Engineer: The target is the molybdopterin synthase sulfur carrier subunit from Candidatus Lokiarchaeota: MLKDFNVINIKTSFLSLLADIVGKEEISLSFDSPLTIREILVLLSSMIGRNFEENIFSSMGTLNKYIILGINGKDIRRFDGLDSIIKDGDEISFLPAIAGG

The starting antibody Fv, numbered sequentially along each chain, is: VH: QVQLVQSGAEVKKPGASVKVSCKAFGYTSTSYDAHWVRQAPGQGLEWVGWIFMKVSYPNYAQKFQGRVTMTRDTSISTAYMELSRLRSDDTAVYYCARDDYTGLYFDIWGQGTMVTVSS VL: DIQMTQSPSSVSASVGDRVTIACRASESVRSYLNWYQQRPGKAPQLLIYAASNLASGVPSRFSGSGSGTDFTLTINSLQPEDFATYYCQQLSYSSSTFGGGTKLEIK

Here is the predicted structure of the unmutated complex.
Amino acid sequence: MLKDFNVINIKTSFLSLLADIVGKEEISLSFDSPLTIREILVLLSSMIGRNFEENIFSSMGTLNKYIILGINGKDIRRFDGLDSIIKDGDEISFLPAIAGG
Amino acid sequence: QVQLVQSGAEVKKPGASVKVSCKAFGYTSTSYDAHWVRQAPGQGLEWVGWIFMKVSYPNYAQKFQGRVTMTRDTSISTAYMELSRLRSDDTAVYYCARDDYTGLYFDIWGQGTMVTVSS
Amino acid sequence: DIQMTQSPSSVSASVGDRVTIACRASESVRSYLNWYQQRPGKAPQLLIYAASNLASGVPSRFSGSGSGTDFTLTINSLQPEDFATYYCQQLSYSSSTFGGGTKLEIK
């Protein structure tokens, strides 16, 4: 039986205050098209609400400096940042940055 | 030229449903979101909801939950809004608008579709 | 839901006048506030986005200011084509709310 190549399944995981805002530690997502991290952040903001959106974005399209995003355990800055394309089976992690001030 | 063209006016009875279309020209529809806004005669603008065109993910204003369905057909660059169990206070002009989700504003609007609900 | 309170509901002014329109959000929307112009019988058109940025093709006599909860649209040197209704809007990825509108009538 051939796999349907149009279905992309991913897992998003949240730590610390973000898990409290979301109300759970992870959300599974499925799409029929490849999405960027930015597009996934828009979807999650739409699903979860303004409190999540305001914690993720510092301004339109700009990631809050107190948030670290990872794909499969690696910071998105090692790829194309928010324009990184997500593949089937990827895990996206949301971590608060450990930074003073 | 960039534009949104909506389907024609509709006259409906209470309890019926209406489906309005919004076709995009001059741009890649999956690069934008489609929003729906209505305006009752002599009244202000009311947001109904939006759909993420790329993956068909809709989000509805709480007032319309359970009565509205937003869909799209990317092969013809068209968004749809269906409102069910119509009542007289659903009489309005229904607009579609696009949103560059990185900017969060409606830069292009459709011409509007008048939906009249009367017995 | 965030309520947007717009004032005044209507205003009459002469060509050349300066007009200000206020918009208040029930809670902070940071700078995520837009202004639209709607001429009679027409769809709305974007004037200002993100509180203070002029949309493409909008004359410089229009300006927006504010952040948080209190915002202002200003029209300097009012022109006959500025007869319209003006709406403020908050927009997030999850919801949107418009103000009640301000009808500007030219004397």

Analyst: All structures and binding outcomes here are computed predictions, unsupported by any experiment.

Engineer: The first mutant combines heavy p.Val55Ser and p.Thr102Met with light p.Tyr32Arg. The valine rests against target Leu35 and Leu43, the threonine grazes Arg38, Met60 and Gly61, and the tyrosine meets Met60. Would it outcompete the starting design?

Analyst: No, it is predicted to lose badly, with no reliable placement on the target. Putting polar side chains against leucine and methionine may be responsible.

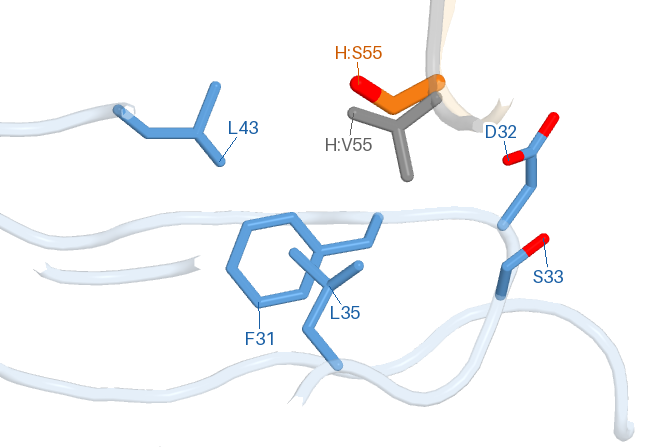
Heavy p.Val55Ser near target Leu35 and Leu43, overlaid on the earlier pose, with the old side chain gray, the new orange and target residues blue. The close-ups each come from a single predicted structure, whose polar contacts are dashed; the text goes by what most predictions agree on, which may be fewer bonds.

Engineer: Take heavy p.Tyr101Thr with light p.Tyr32Leu and p.Ser94Asn. Heavy Tyr101 lies against target Arg38, Glu39 and Val42, hydrogen-bonding to Glu39, while the light residues touch Met60 and Ser46, respectively. Does it hold on as well?

Analyst: No, its predicted hold is far weaker, and its position is uncertain. Losing both aromatic rings probably removes useful contact surface.

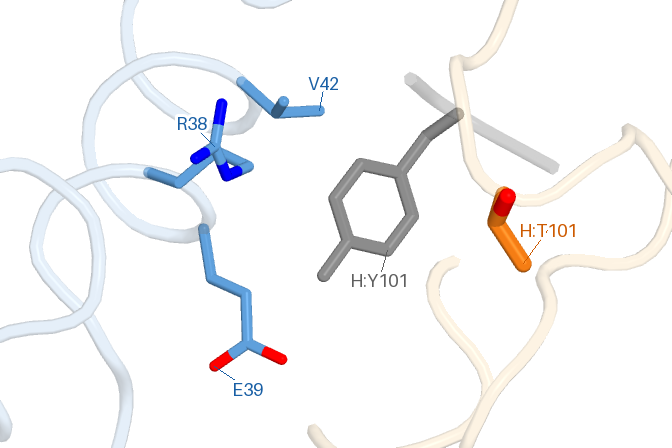
Heavy p.Tyr101Thr, overlaid on the earlier pose, beside target Arg38, Glu39 and Val42.

Engineer: Do heavy p.Gly103Arg and p.Leu104Pro with light p.Leu91Phe leave affinity intact? Heavy Leu104 contacts target Met60, the glycine skims it, and light Leu91 has no stable partner.

Analyst: Yes, predicted affinity is about the same, so the running best stays. Of the new residues, only proline brushes the target, at Met60. Gains elsewhere, including a hydrogen bond from light Ser92 to target Glu53, may offset bonds lost to Glu39, Ser46 and Phe57.

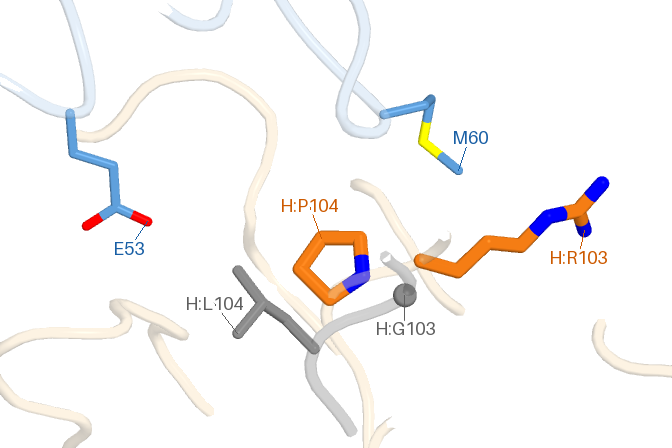
Heavy p.Leu104Pro and p.Gly103Arg with target Glu53 and Met60.

Engineer: Heavy p.Tyr101Val and p.Thr102Val with light p.Ser94Asn replace the ring on target Glu39, the threonine near Met60 and the serine on Ser46. Is this a gain-of-binding mutant?

Analyst: No, it loses much of its predicted binding. No dependable complex emerges, so contacts cannot show which mutation matters.

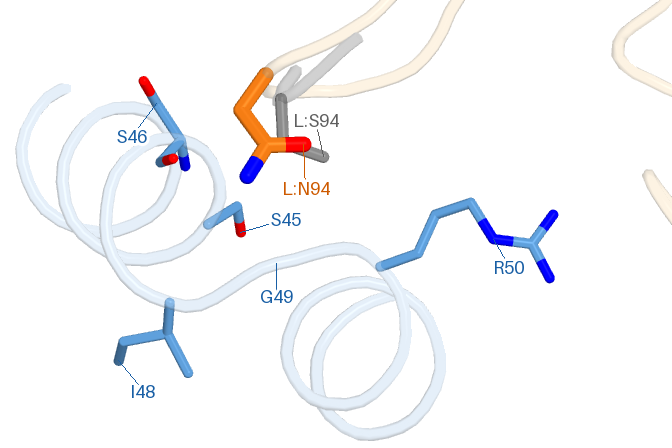
Light p.Ser94Asn, overlaid on the earlier pose, near target Ser46 and Arg50.

Engineer: Consider heavy p.Tyr101Ile and p.Thr102Gly, both by target Arg38, with light p.Tyr93Trp. Light Tyr93 covers target Val42, Ser45, Ser46, Glu53 and Phe57, its backbone bonding to Glu53. Is binding raised, lowered or preserved?

Analyst: Lowered, in the prediction. Tryptophan covers the same patch, but its backbone bonds to target Ser46 instead. Isoleucine only grazes Glu39 and Val42, and light Ser92 leaves target Arg50, suggesting a looser fit.

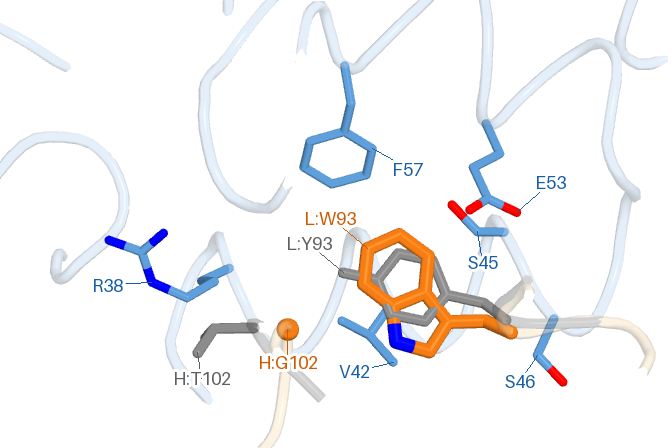
Light p.Tyr93Trp and heavy p.Thr102Gly with target Arg38, Val42, Ser46 and Glu53.

Engineer: Would light p.Ser28Trp, p.Tyr93Arg and p.Ser94Thr outcompete the running best? Light Ser28 bonds through its backbone to target Arg50, and the other two meet around Ser46.

Analyst: No, the mutant is expected to fall far behind and has no convincing bound arrangement. Arginine may be a poor substitute for a ring against target Val42 and Phe57.

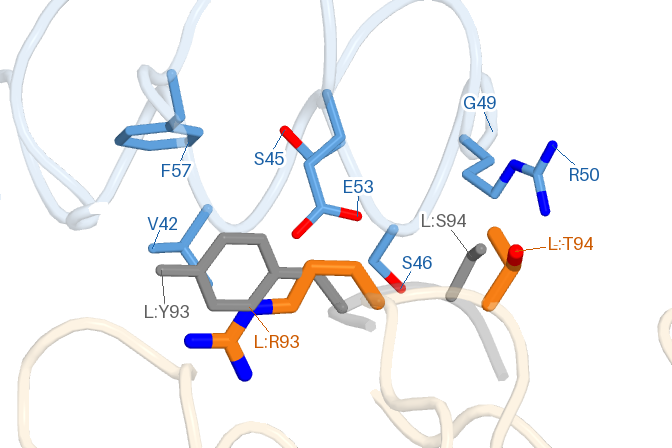
Light p.Tyr93Arg and p.Ser94Thr with target Val42, Ser46, Arg50 and Phe57.

Engineer: Next are heavy p.Phe52His and p.Thr102His with light p.Ser94Thr. The phenylalanine presses on target Glu39 and Leu43, the threonine skims Met60, and the serine meets Ser46. Does it hold on as well?

Analyst: No, the modelled hold is much poorer, with no clear docking position. Histidine may be too polar for target Leu43, though that mutation is not isolated.

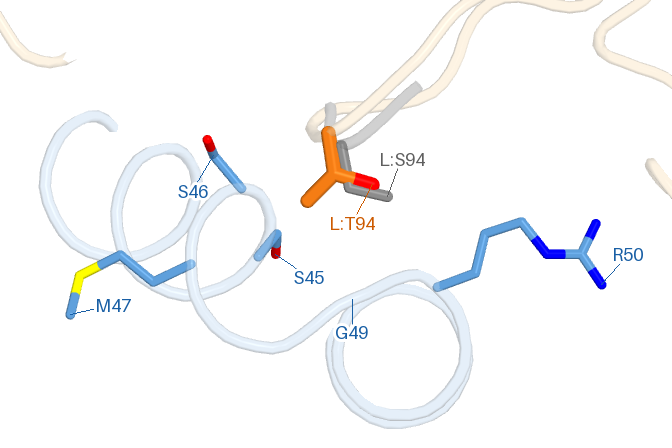
Light p.Ser94Thr, overlaid on the earlier pose, near target Ser45, Ser46 and Arg50.

Engineer: Do heavy p.Asp33Gly and p.Thr102Gly with light p.Ser31Asp leave affinity unchanged? Only the threonine reaches the target, faintly, at Arg38, Met60 and Gly61.

Analyst: No, predicted affinity increases, making this the running best. The new residues hardly touch the target, but heavy Trp50 gains a hydrogen bond to target Ser46 and heavy Arg72 a salt bridge to target Asp32. Heavy Tyr101 loses its bond to target Glu39. The glycines perhaps let the loops settle differently.

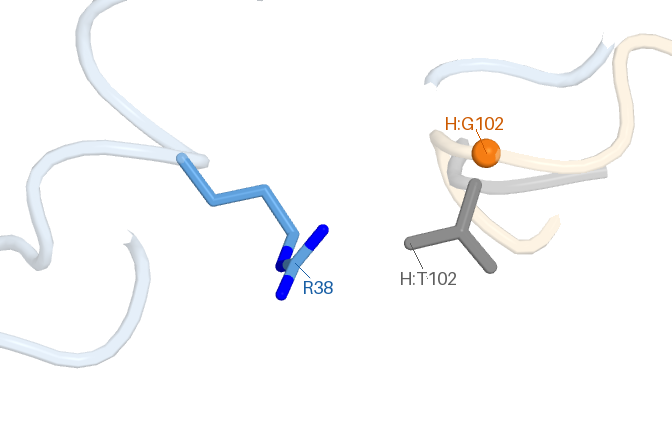
Heavy p.Thr102Gly beside target Arg38.

Engineer: On that background, do heavy p.Tyr57Leu and light p.Tyr93Phe count as a gain? The heavy tyrosine touches target Leu43, and the light one still reaches from Val42 to Phe57.

Analyst: No, a large loss is predicted. Leucine keeps target Leu43, and phenylalanine keeps most partners except Phe57. Such modest changes do not explain the size of the drop.

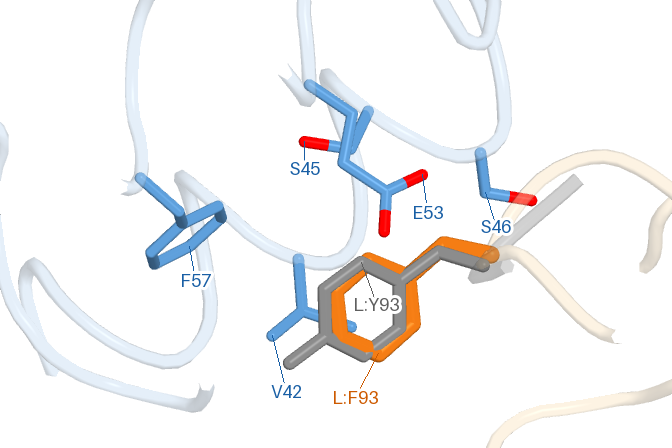
Light p.Tyr93Phe with target Val42, Ser46, Glu53 and Phe57.

Engineer: Consider light p.Asp31Gly, p.Tyr32Phe and p.Tyr93Leu. The aspartate has no lasting contact, light Tyr32 skims target Glu53, Ser59 and Met60, and light Tyr93 covers its usual patch. Does binding rise, fall or hold?

Analyst: Predicted binding falls. Phenylalanine only brushes target Ser59, while leucine keeps the backbone bonds but no longer nestles against Ser46 or Phe57. It is probably too small for the patch.

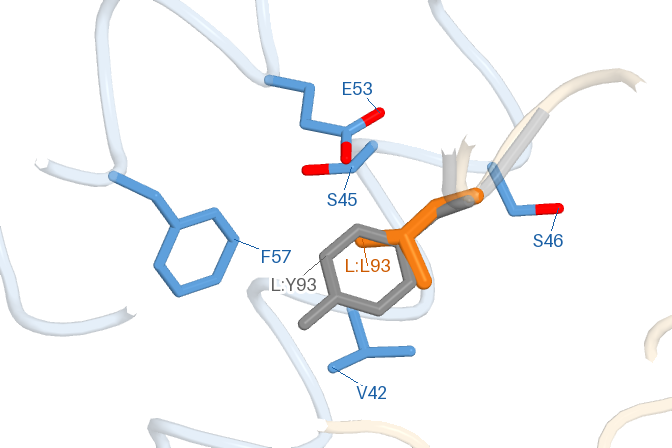
Light p.Tyr93Leu with target Val42, Ser46 and Phe57.

Engineer: Would heavy p.Tyr101Ile and p.Leu104Tyr outcompete the running best? The old residues now just graze target Val42 and Glu53, respectively.

Analyst: Yes, the prediction says so, and both carry forward. Isoleucine fits against target Glu39 and Val42, while tyrosine lies against Glu53 and hydrogen-bonds to it. Its hydroxyl suits a carboxylate, and these gains plausibly outweigh the packing that light Tyr93 loses.

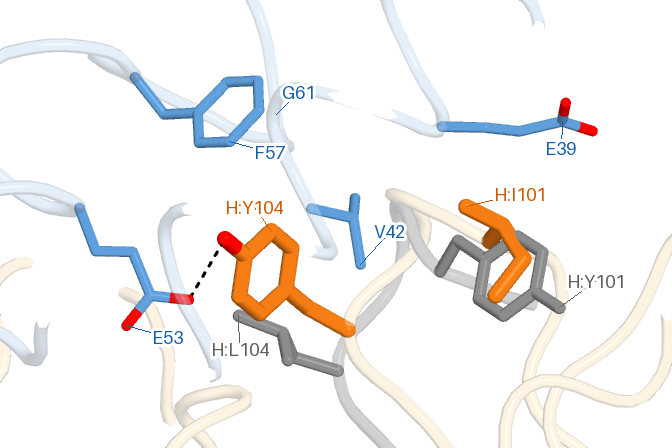
Heavy p.Leu104Tyr and p.Tyr101Ile with target Glu39, Val42 and Glu53.

Engineer: Now take heavy p.Trp50Leu and p.Lys54Asn with light p.Ser94Asn. The tryptophan contacts target Val42 and Ser46, the lysine forms a salt bridge with Glu39, and the serine meets Ser46. Is the hold as good?

Analyst: No, it is predicted to be far weaker. Leucine loses touch with the target, heavy Asn54 keeps only target Leu35, and light Asn94 makes glancing contacts. Losing both the large ring and the charge pair is the likely cost.

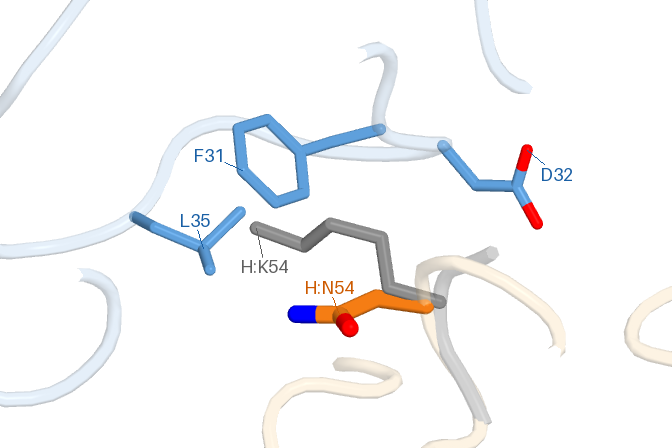
Heavy p.Lys54Asn near target Phe31, Asp32 and Leu35, with the old binder overlaid on the new pose.

Engineer: Do heavy p.Tyr104Gln and light p.Arg30His and p.Tyr93His leave affinity intact? Both tyrosine residues bond to target Glu53, and the arginine to the backbone of Glu54 and Phe57.

Analyst: No, computed affinity drops sharply. Glutamine scarcely reaches target Glu53. The histidines bond to Glu54 and Glu53, but apparently cannot make up for the lost tyrosine rings and arginine's long reach.

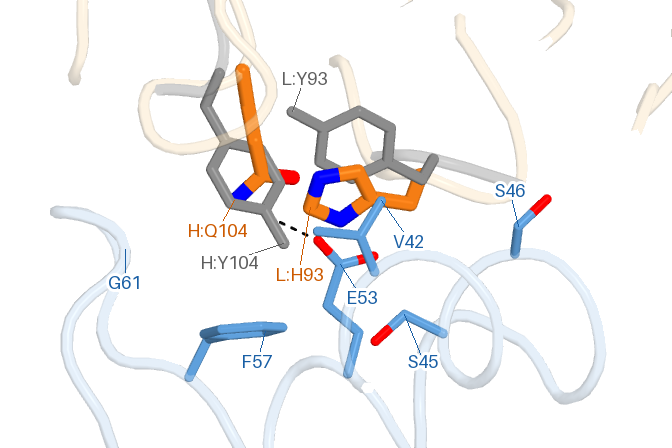
Light p.Tyr93His and heavy p.Tyr104Gln with target Val42, Ser46 and Glu53.

Engineer: Do heavy p.Phe52Leu, p.Ile101Met and p.Tyr104Phe make a gain-of-binding mutant? The first two positions both touch target Glu39, and the tyrosine bonds to Glu53.

Analyst: No, a steep loss is expected. Leucine keeps target Leu43 and methionine keeps Val42, but both leave Glu39. Phenylalanine meets Glu53 and Phe57 with no hydroxyl to donate. Weaker engagement of both glutamates may be the cause.

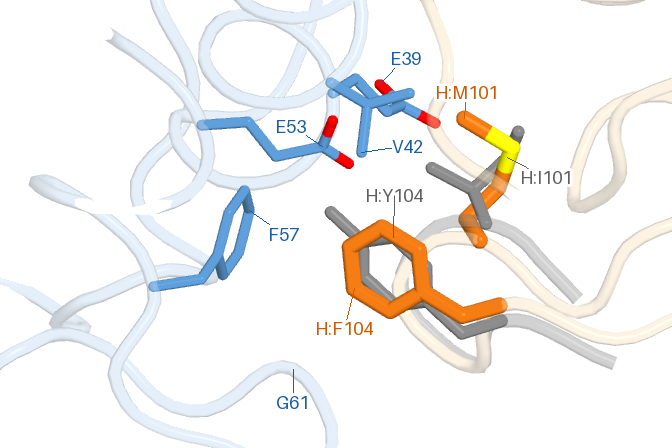
Heavy p.Tyr104Phe and p.Ile101Met with target Glu39, Val42, Glu53 and Phe57.

Engineer: Consider heavy p.Ala34Ile, p.Pro58Ala and p.Tyr105Arg, at positions without persistent target contact. Is binding raised, lowered or preserved?

Analyst: Raised, as modelled, so this becomes the running best. The new residues also stay off the target, but heavy Tyr57 gains hydrogen bonds to target Ser46 and the Met47 backbone. Removing the neighboring proline might free it, though any of the mutations could contribute.

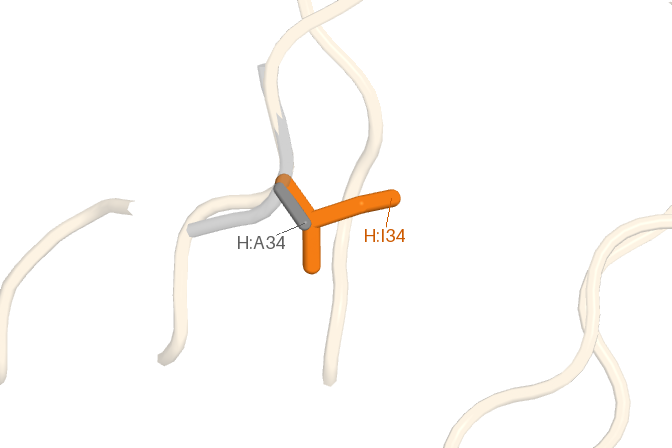
Heavy p.Ala34Ile, with no target residue near enough to draw.

Engineer: Would heavy p.Val55Tyr with light p.Arg30Tyr outcompete the running best? The valine sits against target Phe31 and Leu35, and the arginine bonds to the backbone of Glu54 and Phe57.

Analyst: No, it is predicted to lose by a wide margin, without a trustworthy binding position. One tyrosine may crowd the valine's niche, and the other may fail to replace arginine's bonds.

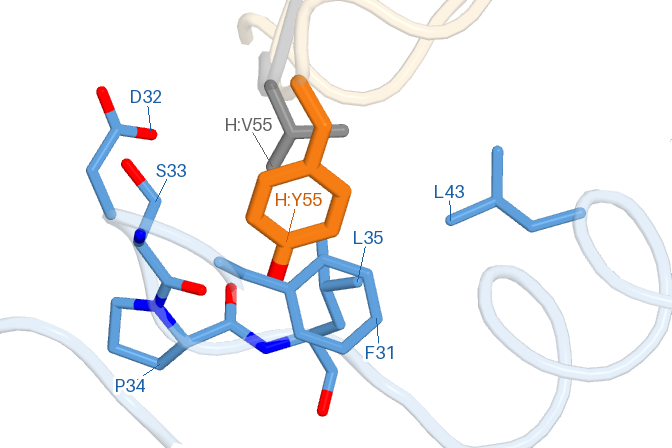
Heavy p.Val55Tyr, overlaid on the earlier pose, near target Phe31, Leu35 and Leu43.

Engineer: Which design is best overall?

Analyst: The one carrying heavy p.Asp33Gly, p.Ala34Ile, p.Pro58Ala, p.Tyr101Ile, p.Thr102Gly, p.Leu104Tyr and p.Tyr105Arg, plus light p.Ser31Asp. Its interface is confidently modelled, and its predicted binding far exceeds the starting design's: VH: QVQLVQSGAEVKKPGASVKVSCKAFGYTSTSYGIHWVRQAPGQGLEWVGWIFMKVSYANYAQKFQGRVTMTRDTSISTAYMELSRLRSDDTAVYYCARDDIGGYRFDIWGQGTMVTVSS VL: DIQMTQSPSSVSASVGDRVTIACRASESVRDYLNWYQQRPGKAPQLLIYAASNLASGVPSRFSGSGSGTDFTLTINSLQPEDFATYYCQQLSYSSSTFGGGTKLEIK

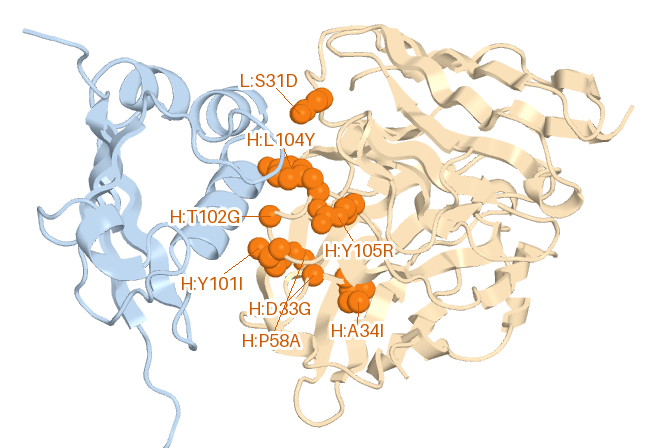
The final complex, with the target pale blue, the binder pale orange and changed side chains as orange spheres.

Engineer: What does this target want from a binder?

Analyst: The predictions favor aromatic rings at heavy Trp50, Phe52 and Tyr57 and light Tyr93, along the target's helical surface around Val42, Leu43 and Ser46. Branched hydrophobic residues suit heavy 55, against target Phe31 and Leu35, and heavy 101, against target Val42. Polar anchors pair heavy Lys54 with target Glu39, heavy Tyr104 with target Glu53, and light Arg30 with the target backbone. Changes off the contact surface may help these settle.

The predictions discourage stripping those rings or anchors, and every mutant replacing heavy Val55 or light Tyr32, Tyr93 or Ser94 fares worse. Because the mutations come in groups, each preference remains an inference.